Biochemist: The target is 6-carboxy-5,6,7,8-tetrahydropterin synthase from Desulfovibrio: MMHITRKHEISTAHRIYEHSGKCERLHGHNYTILLTLSAQKLDHLGMILDFGEVKRLLFGALDEAWDHRTLLYDIDPLVEQLTVLKEDESLVAIPFNPTAENMAAYLGTTFFPKILEEYDIDKDVFVSSVTVFETEKSYATWEK

The starting design is a 77-residue minibinder: GKRRAQLTVDLEPLPDPDYYRATVEDDDGREVVFDVDVSGDEPVYVGVPEEDEDMEDAFKLIRILLKLMMLLRRLNQ

Modelled complex:
């Protein structure tokens, strides 16, 4: 089994919503994302996937989805108050609280695998881990 | 190459509607606190040196937050 990892950075705001109504304030992070792809076989050029393609396809999609945007749990009352920002995609309503753990799990189980499928990437290639750094010292890792 | 600073930014409204207070914190718990004047077309970061390269990432995050918080402030008038 061979592994490749690429690092990427996004700037994203969020808050954690509590159903009790006591919510964290909005704040922003310079997130670092580590994506690890794995495969048992290499292609005829000796690669799992070209690092340029990892950047262009996988992280390009992440930039479009989350970079320079705000993530809110879709049940957060702010989503309804800020509906106009959904039109220009400044606000992204997601089906989970935007904790580093949930973000890592969503990227690893759903977001990146969908893109691999969309571009018909070799089925031997899979997402084996995603790490989301909120800061250099604080991060969460999802592993397959 | 220079390491990119990983920052957490918090922004809160001040009594004057054209002003917010930014708190920028690094992993070591060091804080920089300054006011943000939004009366013009672009934010003005009061008292922040222009050549501080570490602040570019903070300004990016502040602009993201301002878009939401300025709208919230108007809606809650």
């Amino acid at each position: 089994m061979m592994h490749i990892t690429r690092k990427h950075e996004i700037s994203t705001a969020h808050r954690i919503y509590e159903h009790s109504g006591k919510c964290e304030r909005l704040h922003g992070h310079n997130y670092t994302i580590l994506l690890t792809l794995s495969a048992q076989k290499l292609d005829h050029l000796g690669m799992i996937l070209d690092f340029g393609e990892v950047k262009r396809l996988l992280f390009g999609a992440l930039d479009e989805a989350w970079d320079h945007r705000t993530l809110l749990y879709d049940i957060d009352p702010l989503v309804e108050q800020l509906t106009v920002l959904k039109e220009d995609e400044s606000l992204v309503a997601i089906p989970f609280n935007p904790t580093a753990e949930n973000m890592a799990a969503y990227l690893g189980t759903t977001f990146f695998p969908k893109i691999l499928e969309e571009y018909d990437i070799d089925k031997d290639v899979f997402v084996s881990s995603v790490t989301v750094f909120e800061t250099e010292k604080s991060y969460a890792t999802w592993e397959k | 190459g220079k390491r990119r600073a990983q920052l957490t930014v918090d922004l809160e409204p001040l009594p004057d509607p054209d002003y917010y207070r930014a708190t920028v914190e690094d992993d070591d718990g060091r804080e920089v606190v300054f006011d943000v004047d939004v009366s013009g077309d672009e934010p003005v970061y009061v008292g922040v040196p222009e050549e501080d390269e570490d602040m570019e990432d903070a300004f990016k995050l502040i602009r993201i937050l301002l878009k939401l918080m300025m709208l919230l402030r108007r809606l809650n008038q």

How does it sit?

Structural biologist: Its first strand pairs with target Gly28, and its helix runs from target Ser11 and His68 to a greasy patch around target Leu82. Binder Arg4, Asp10 and Lys67 form salt bridges with target Glu9, Arg25 and Asp88, respectively. All structures and outcomes here are computed, not measured.

Biochemist: Good or bad for binding: changing the binder's aspartate 28 to glutamate, leucine 61 to valine, isoleucine 64 to tryptophan and leucine 72 to valine?

Structural biologist: Very bad, by prediction. No reliable pose emerges. Tryptophan may crowd target Ser11 and His68, but no replacement can be singled out.

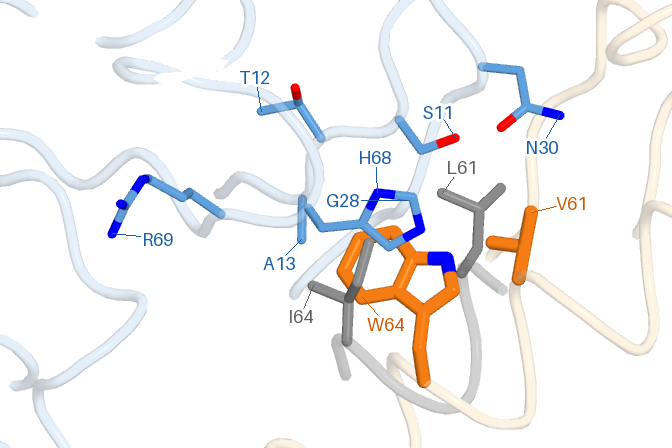
Isoleucine 64 to tryptophan and leucine 61 to valine near target Ser11 and His68, with old side chains gray, new ones orange and target residues blue. Each close-up shows one of several predicted models, with close polar atoms joined by dashes; the text counts only contacts that most of the models share.

Biochemist: Do aspartate 57 to glutamate and leucine 68 to asparagine push affinity up or down?

Structural biologist: Down, in the model. Binder Glu57 only grazes target Asn30, while binder Asn68 hydrogen-bonds to target Thr70 but gives up packing against Leu26 and Leu85.

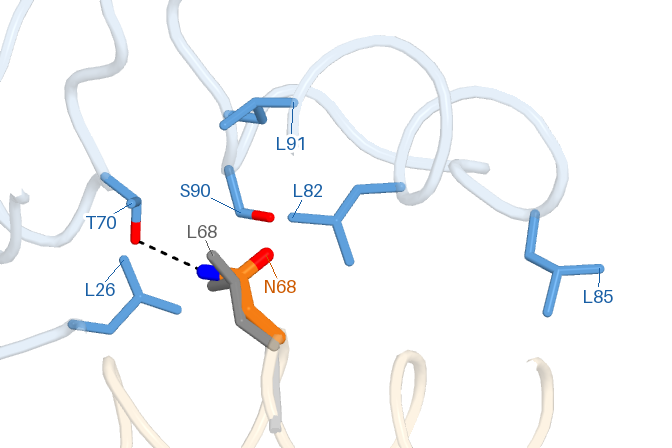
Leucine 68 to asparagine near target Thr70 and Leu82.

Biochemist: How would leucine 65 to serine, leucine 68 to isoleucine, and leucines 71 and 72 to valine change engagement?

Structural biologist: They weaken predicted engagement. Binder Ser65 largely releases target Ala13, Leu26 and His27, and binder Val72 keeps only target Leu78. Thinner hydrophobic packing may be responsible.

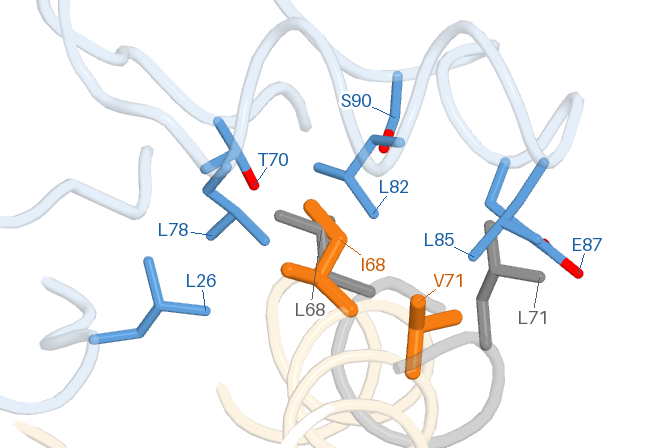
Leucine 68 to isoleucine and leucine 71 to valine near target Leu82.

Biochemist: What happens with arginine 4 to glutamate, leucine 7 to tryptophan, glutamate 12 to aspartate and leucine 61 to phenylalanine?

Structural biologist: Predicted binding gets much weaker. The candidate cannot be placed reliably, so repulsion between binder Glu4 and target Glu9, arginine's former partner, is only a guess.

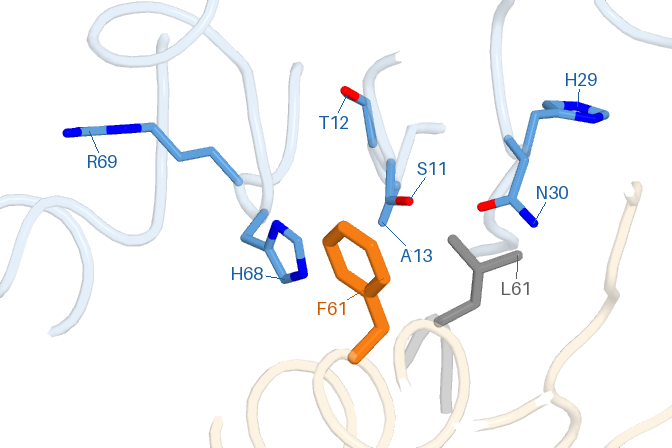
Leucine 61 to phenylalanine near target Ser11 and Asn30.

Biochemist: Would leucine 68 to tyrosine hurt how the binder sticks?

Structural biologist: Yes, it's predicted to hurt. Tyrosine hydrogen-bonds to target Ser90 and the Leu91 backbone but leaves Leu26 and Leu85. Binder Leu65 also loses target Ala13, so the ring may nudge the helix.

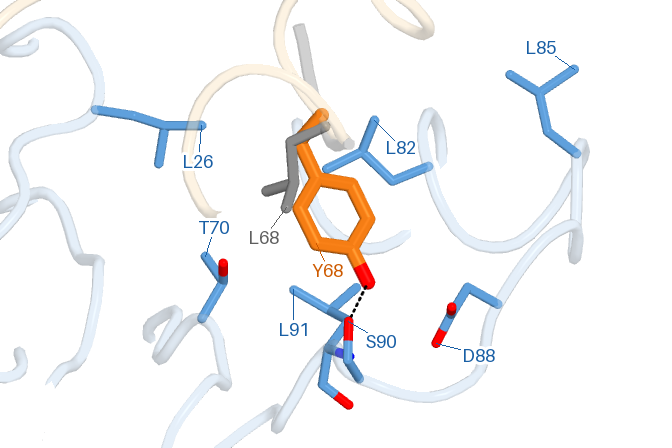
Leucine 68 to tyrosine near target Ser90 and Leu91.

Biochemist: Does glutamine 6 to methionine disrupt association?

Structural biologist: No, modelled association is promoted, making this the running best. This loop residue trades hydrogen bonds to target Thr32 and Glu136 for added packing against Thr32 and Phe133, a surface that seems to suit a flexible, nonpolar chain.

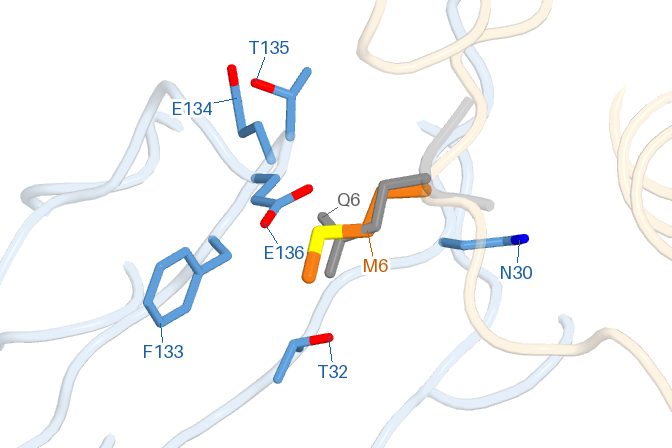
Glutamine 6 to methionine near target Thr32 and Phe133.

Biochemist: Is leucine 11 to tryptophan good or bad on that background?

Structural biologist: Very bad, the prediction says. This strand leucine only brushes target Arg25, and tryptophan yields no dependable pose, so contacts don't explain it.

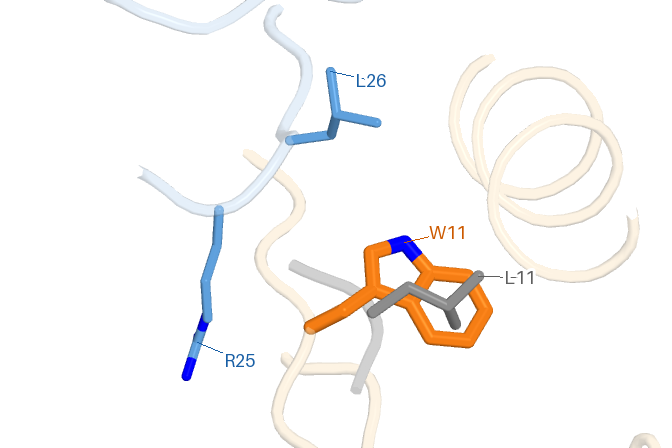
Leucine 11 to tryptophan near target Arg25 and Leu26.

Biochemist: Does affinity go up or down with methionine 6 and aspartate 27 to tyrosine, plus isoleucine 64 and leucine 71 to tryptophan?

Structural biologist: Far down, as computed, with no trustworthy placement. The original residues already touch the target around Glu136, His68 and Leu82, so there may be too little room for all those rings.

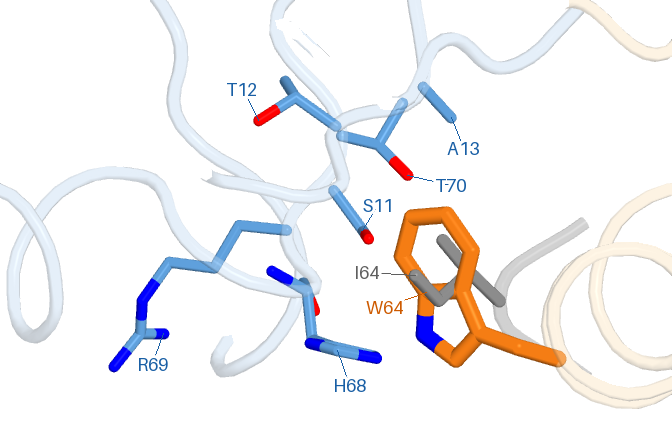
Isoleucine 64 to tryptophan near target Ser11 and His68.

Biochemist: How would leucine 61 to isoleucine, leucine 68 to alanine, methionine 69 to glutamine and leucine 71 to valine change engagement?

Structural biologist: They strengthen predicted engagement, and all join the running best. Binder Ile61 exchanges target Ser11 for Asn30, and binder Val71 exchanges target Leu85 for Val84. Binder Ala68 keeps only target Leu82, while position 69 stays marginal. Binder Leu75 now reaches target Gln81, so smaller side chains may let the helix settle differently.

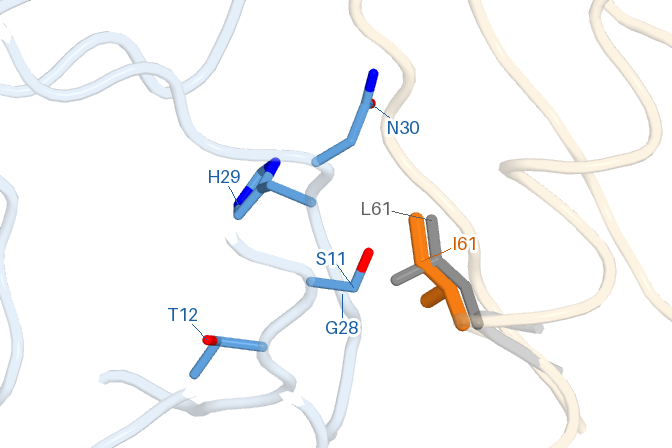
Leucine 61 to isoleucine near target Gly28, His29 and Asn30.

Biochemist: What happens if we go with leucine 65 to valine?

Structural biologist: Modelled binding gets weaker. Valine keeps target Leu26 and His27 but loses Ala13, suggesting that leucine's reach matters.

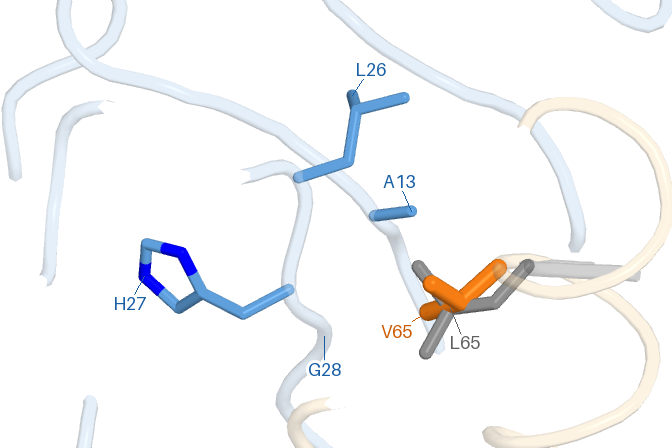
Leucine 65 to valine near target Ala13, Leu26 and His27.

Biochemist: Would aspartate 10 to alanine, isoleucine 61 to leucine, leucine 65 to valine and alanine 68 to glutamate hurt?

Structural biologist: Yes, they're predicted to hurt badly. Binder Ala10 cannot bridge to target Arg25, and binder Val65 holds only target His27. Binder Leu61 regains target Ser11, and binder Glu68 bonds with target Thr70, Ser90 and Lys86, apparently without compensating.

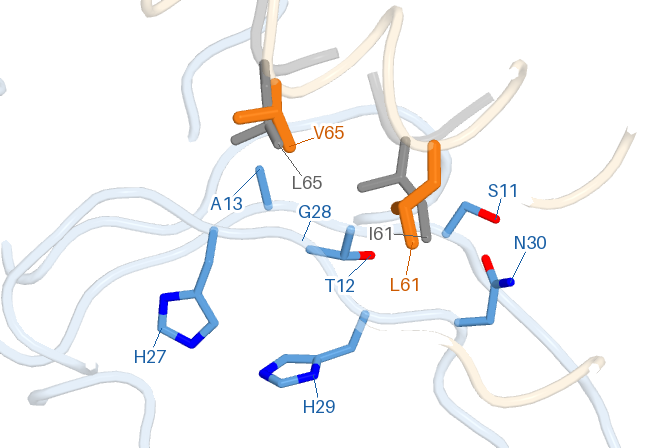
Isoleucine 61 to leucine and leucine 65 to valine near target Ser11 and His27.

Biochemist: Do aspartate 27 to glutamate, lysine 67 to tyrosine, alanine 68 to leucine and leucine 75 to phenylalanine disrupt association?

Structural biologist: Yes, severely, in the model. Binder Glu27 loses the hydrogen bonds to target Thr135 through Lys137 yet stays near Glu136's negative charge. Binder Tyr67 offers target Asp88 a hydrogen bond in place of a salt bridge. Either could contribute.

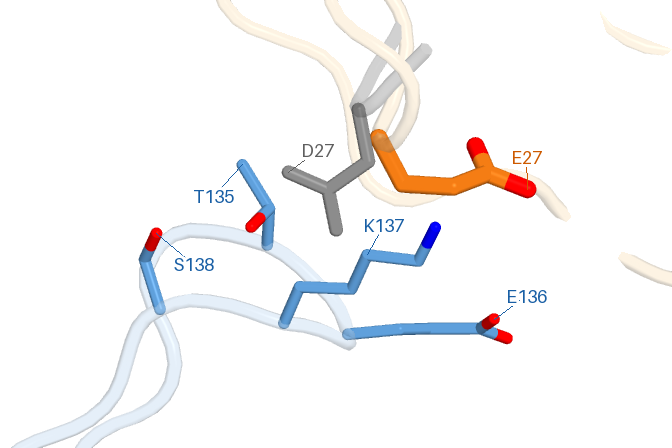
Aspartate 27 to glutamate near target Thr135, Glu136 and Lys137.

Biochemist: Good or bad: arginine 4 to lysine, glutamate 12 to aspartate, isoleucine 61 to valine and isoleucine 64 to leucine?

Structural biologist: Bad, by prediction, however conservative they look. Binder Lys4 loses the bridge to target Glu9, binder Val61 keeps only target Gly28, and backbone hydrogen bonds to target Asn30 vanish. The bridge to target Arg25 merely moves from binder Asp10 to Asp12.

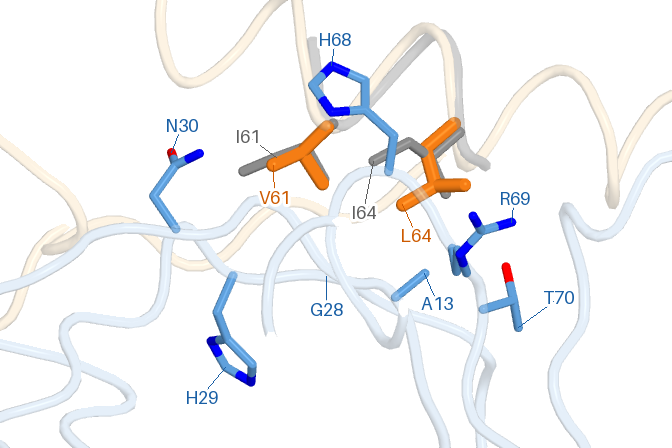
Isoleucine 64 to leucine and isoleucine 61 to valine near target Gly28 and His68.

Biochemist: Which way do arginine 4 to isoleucine, methionine 6 to histidine, leucine 7 to tyrosine and leucine 65 to valine push affinity?

Structural biologist: Down, as modelled. The bridge to target Glu9 goes, binder His6 misses target Phe133, and binder Val65 loses target Ala13 and Leu26. Added backbone bonding from binder Tyr7 to target Asn30 seems insufficient.

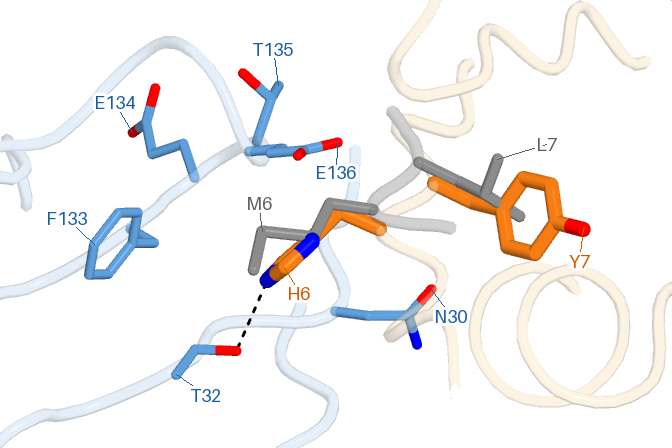
Methionine 6 to histidine and leucine 7 to tyrosine near target Asn30 and Phe133.

Biochemist: How would valine 32 to threonine and aspartate 57 to threonine change engagement?

Structural biologist: They strengthen computed engagement, and both enter the running best. Binder Thr57 rests against target Asn30, which aspartate only skimmed. Binder position 32 has no lasting target contact either way, though it may still contribute.

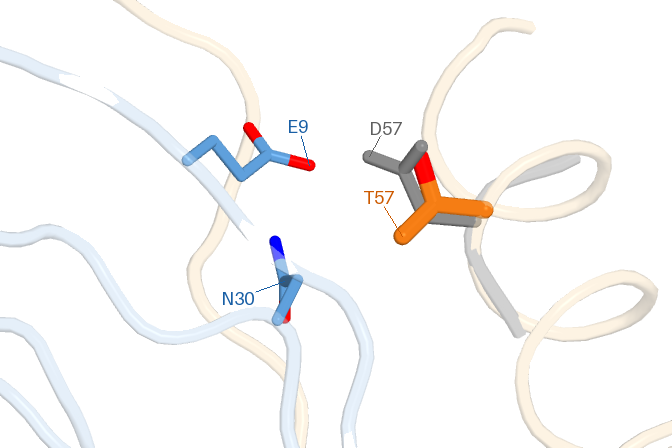
Aspartate 57 to threonine near target Glu9 and Asn30.

Biochemist: What happens with leucine 11 to valine, tyrosine 19 to leucine, aspartate 27 to asparagine and methionine 70 to glutamine?

Structural biologist: Predicted binding improves, and all are kept. Neutral binder Asn27 hydrogen-bonds to target Glu136, plausibly relieving repulsion, and binder Arg3 gains a salt bridge to that glutamate. The other replacements make no persistent target contact, but their share cannot be separated.

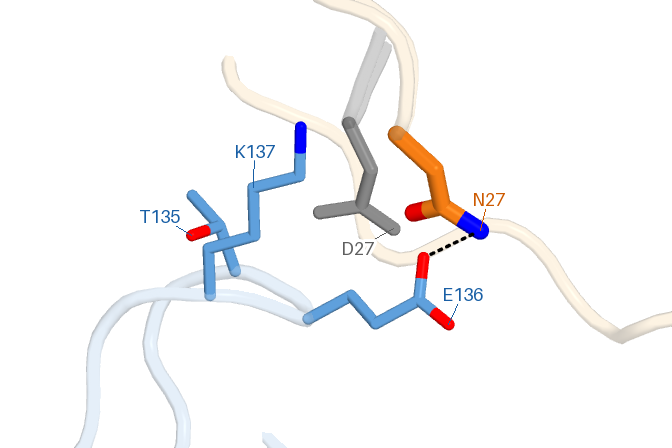
Aspartate 27 to asparagine near target Glu136.

Biochemist: Which candidate is best overall?

Structural biologist: That one, predicted to bind far better than the start, with a confidently modelled interface: GKRRAMLTVDVEPLPDPDLYRATVEDNDGRETVFDVDVSGDEPVYVGVPEEDEDMETAFKIIRILLKAQQVLRRLNQ

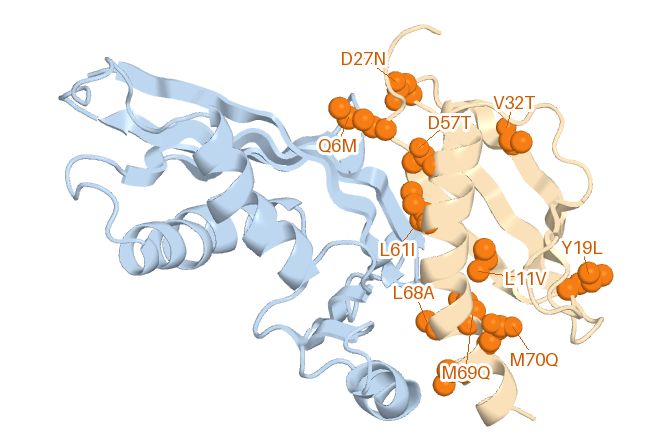
The final complex, with the target pale blue, the binder pale orange and side chains that differ from the start as orange spheres.

Biochemist: So what does this target want?

Structural biologist: The predictions favor a strand whose backbone bonds to target Gly28 through Asn30, flanked by binder Arg4 and Asp10 opposite target Glu9 and Arg25. Methionine at binder position 6, against target Phe133, is the only improvement isolated by a single replacement. Grouped changes support neutral binder Asn27 beside target Glu136 and binder Thr57 against target Asn30.

Along the binder's helix, they favor aliphatic side chains: Ile61 and Ile64, a full-length Leu65 reaching target Ala13, and compact Ala68 and Val71 alongside Leu72 over the target's Leu82 patch. They disfavor shortening binder Leu65 or putting tyrosine at 68 or tryptophan at 11. Candidates that add several bulky rings or give up the flanking salt bridges also fare poorly in the predictions, and extra hydrogen bonds are no guarantee of a gain.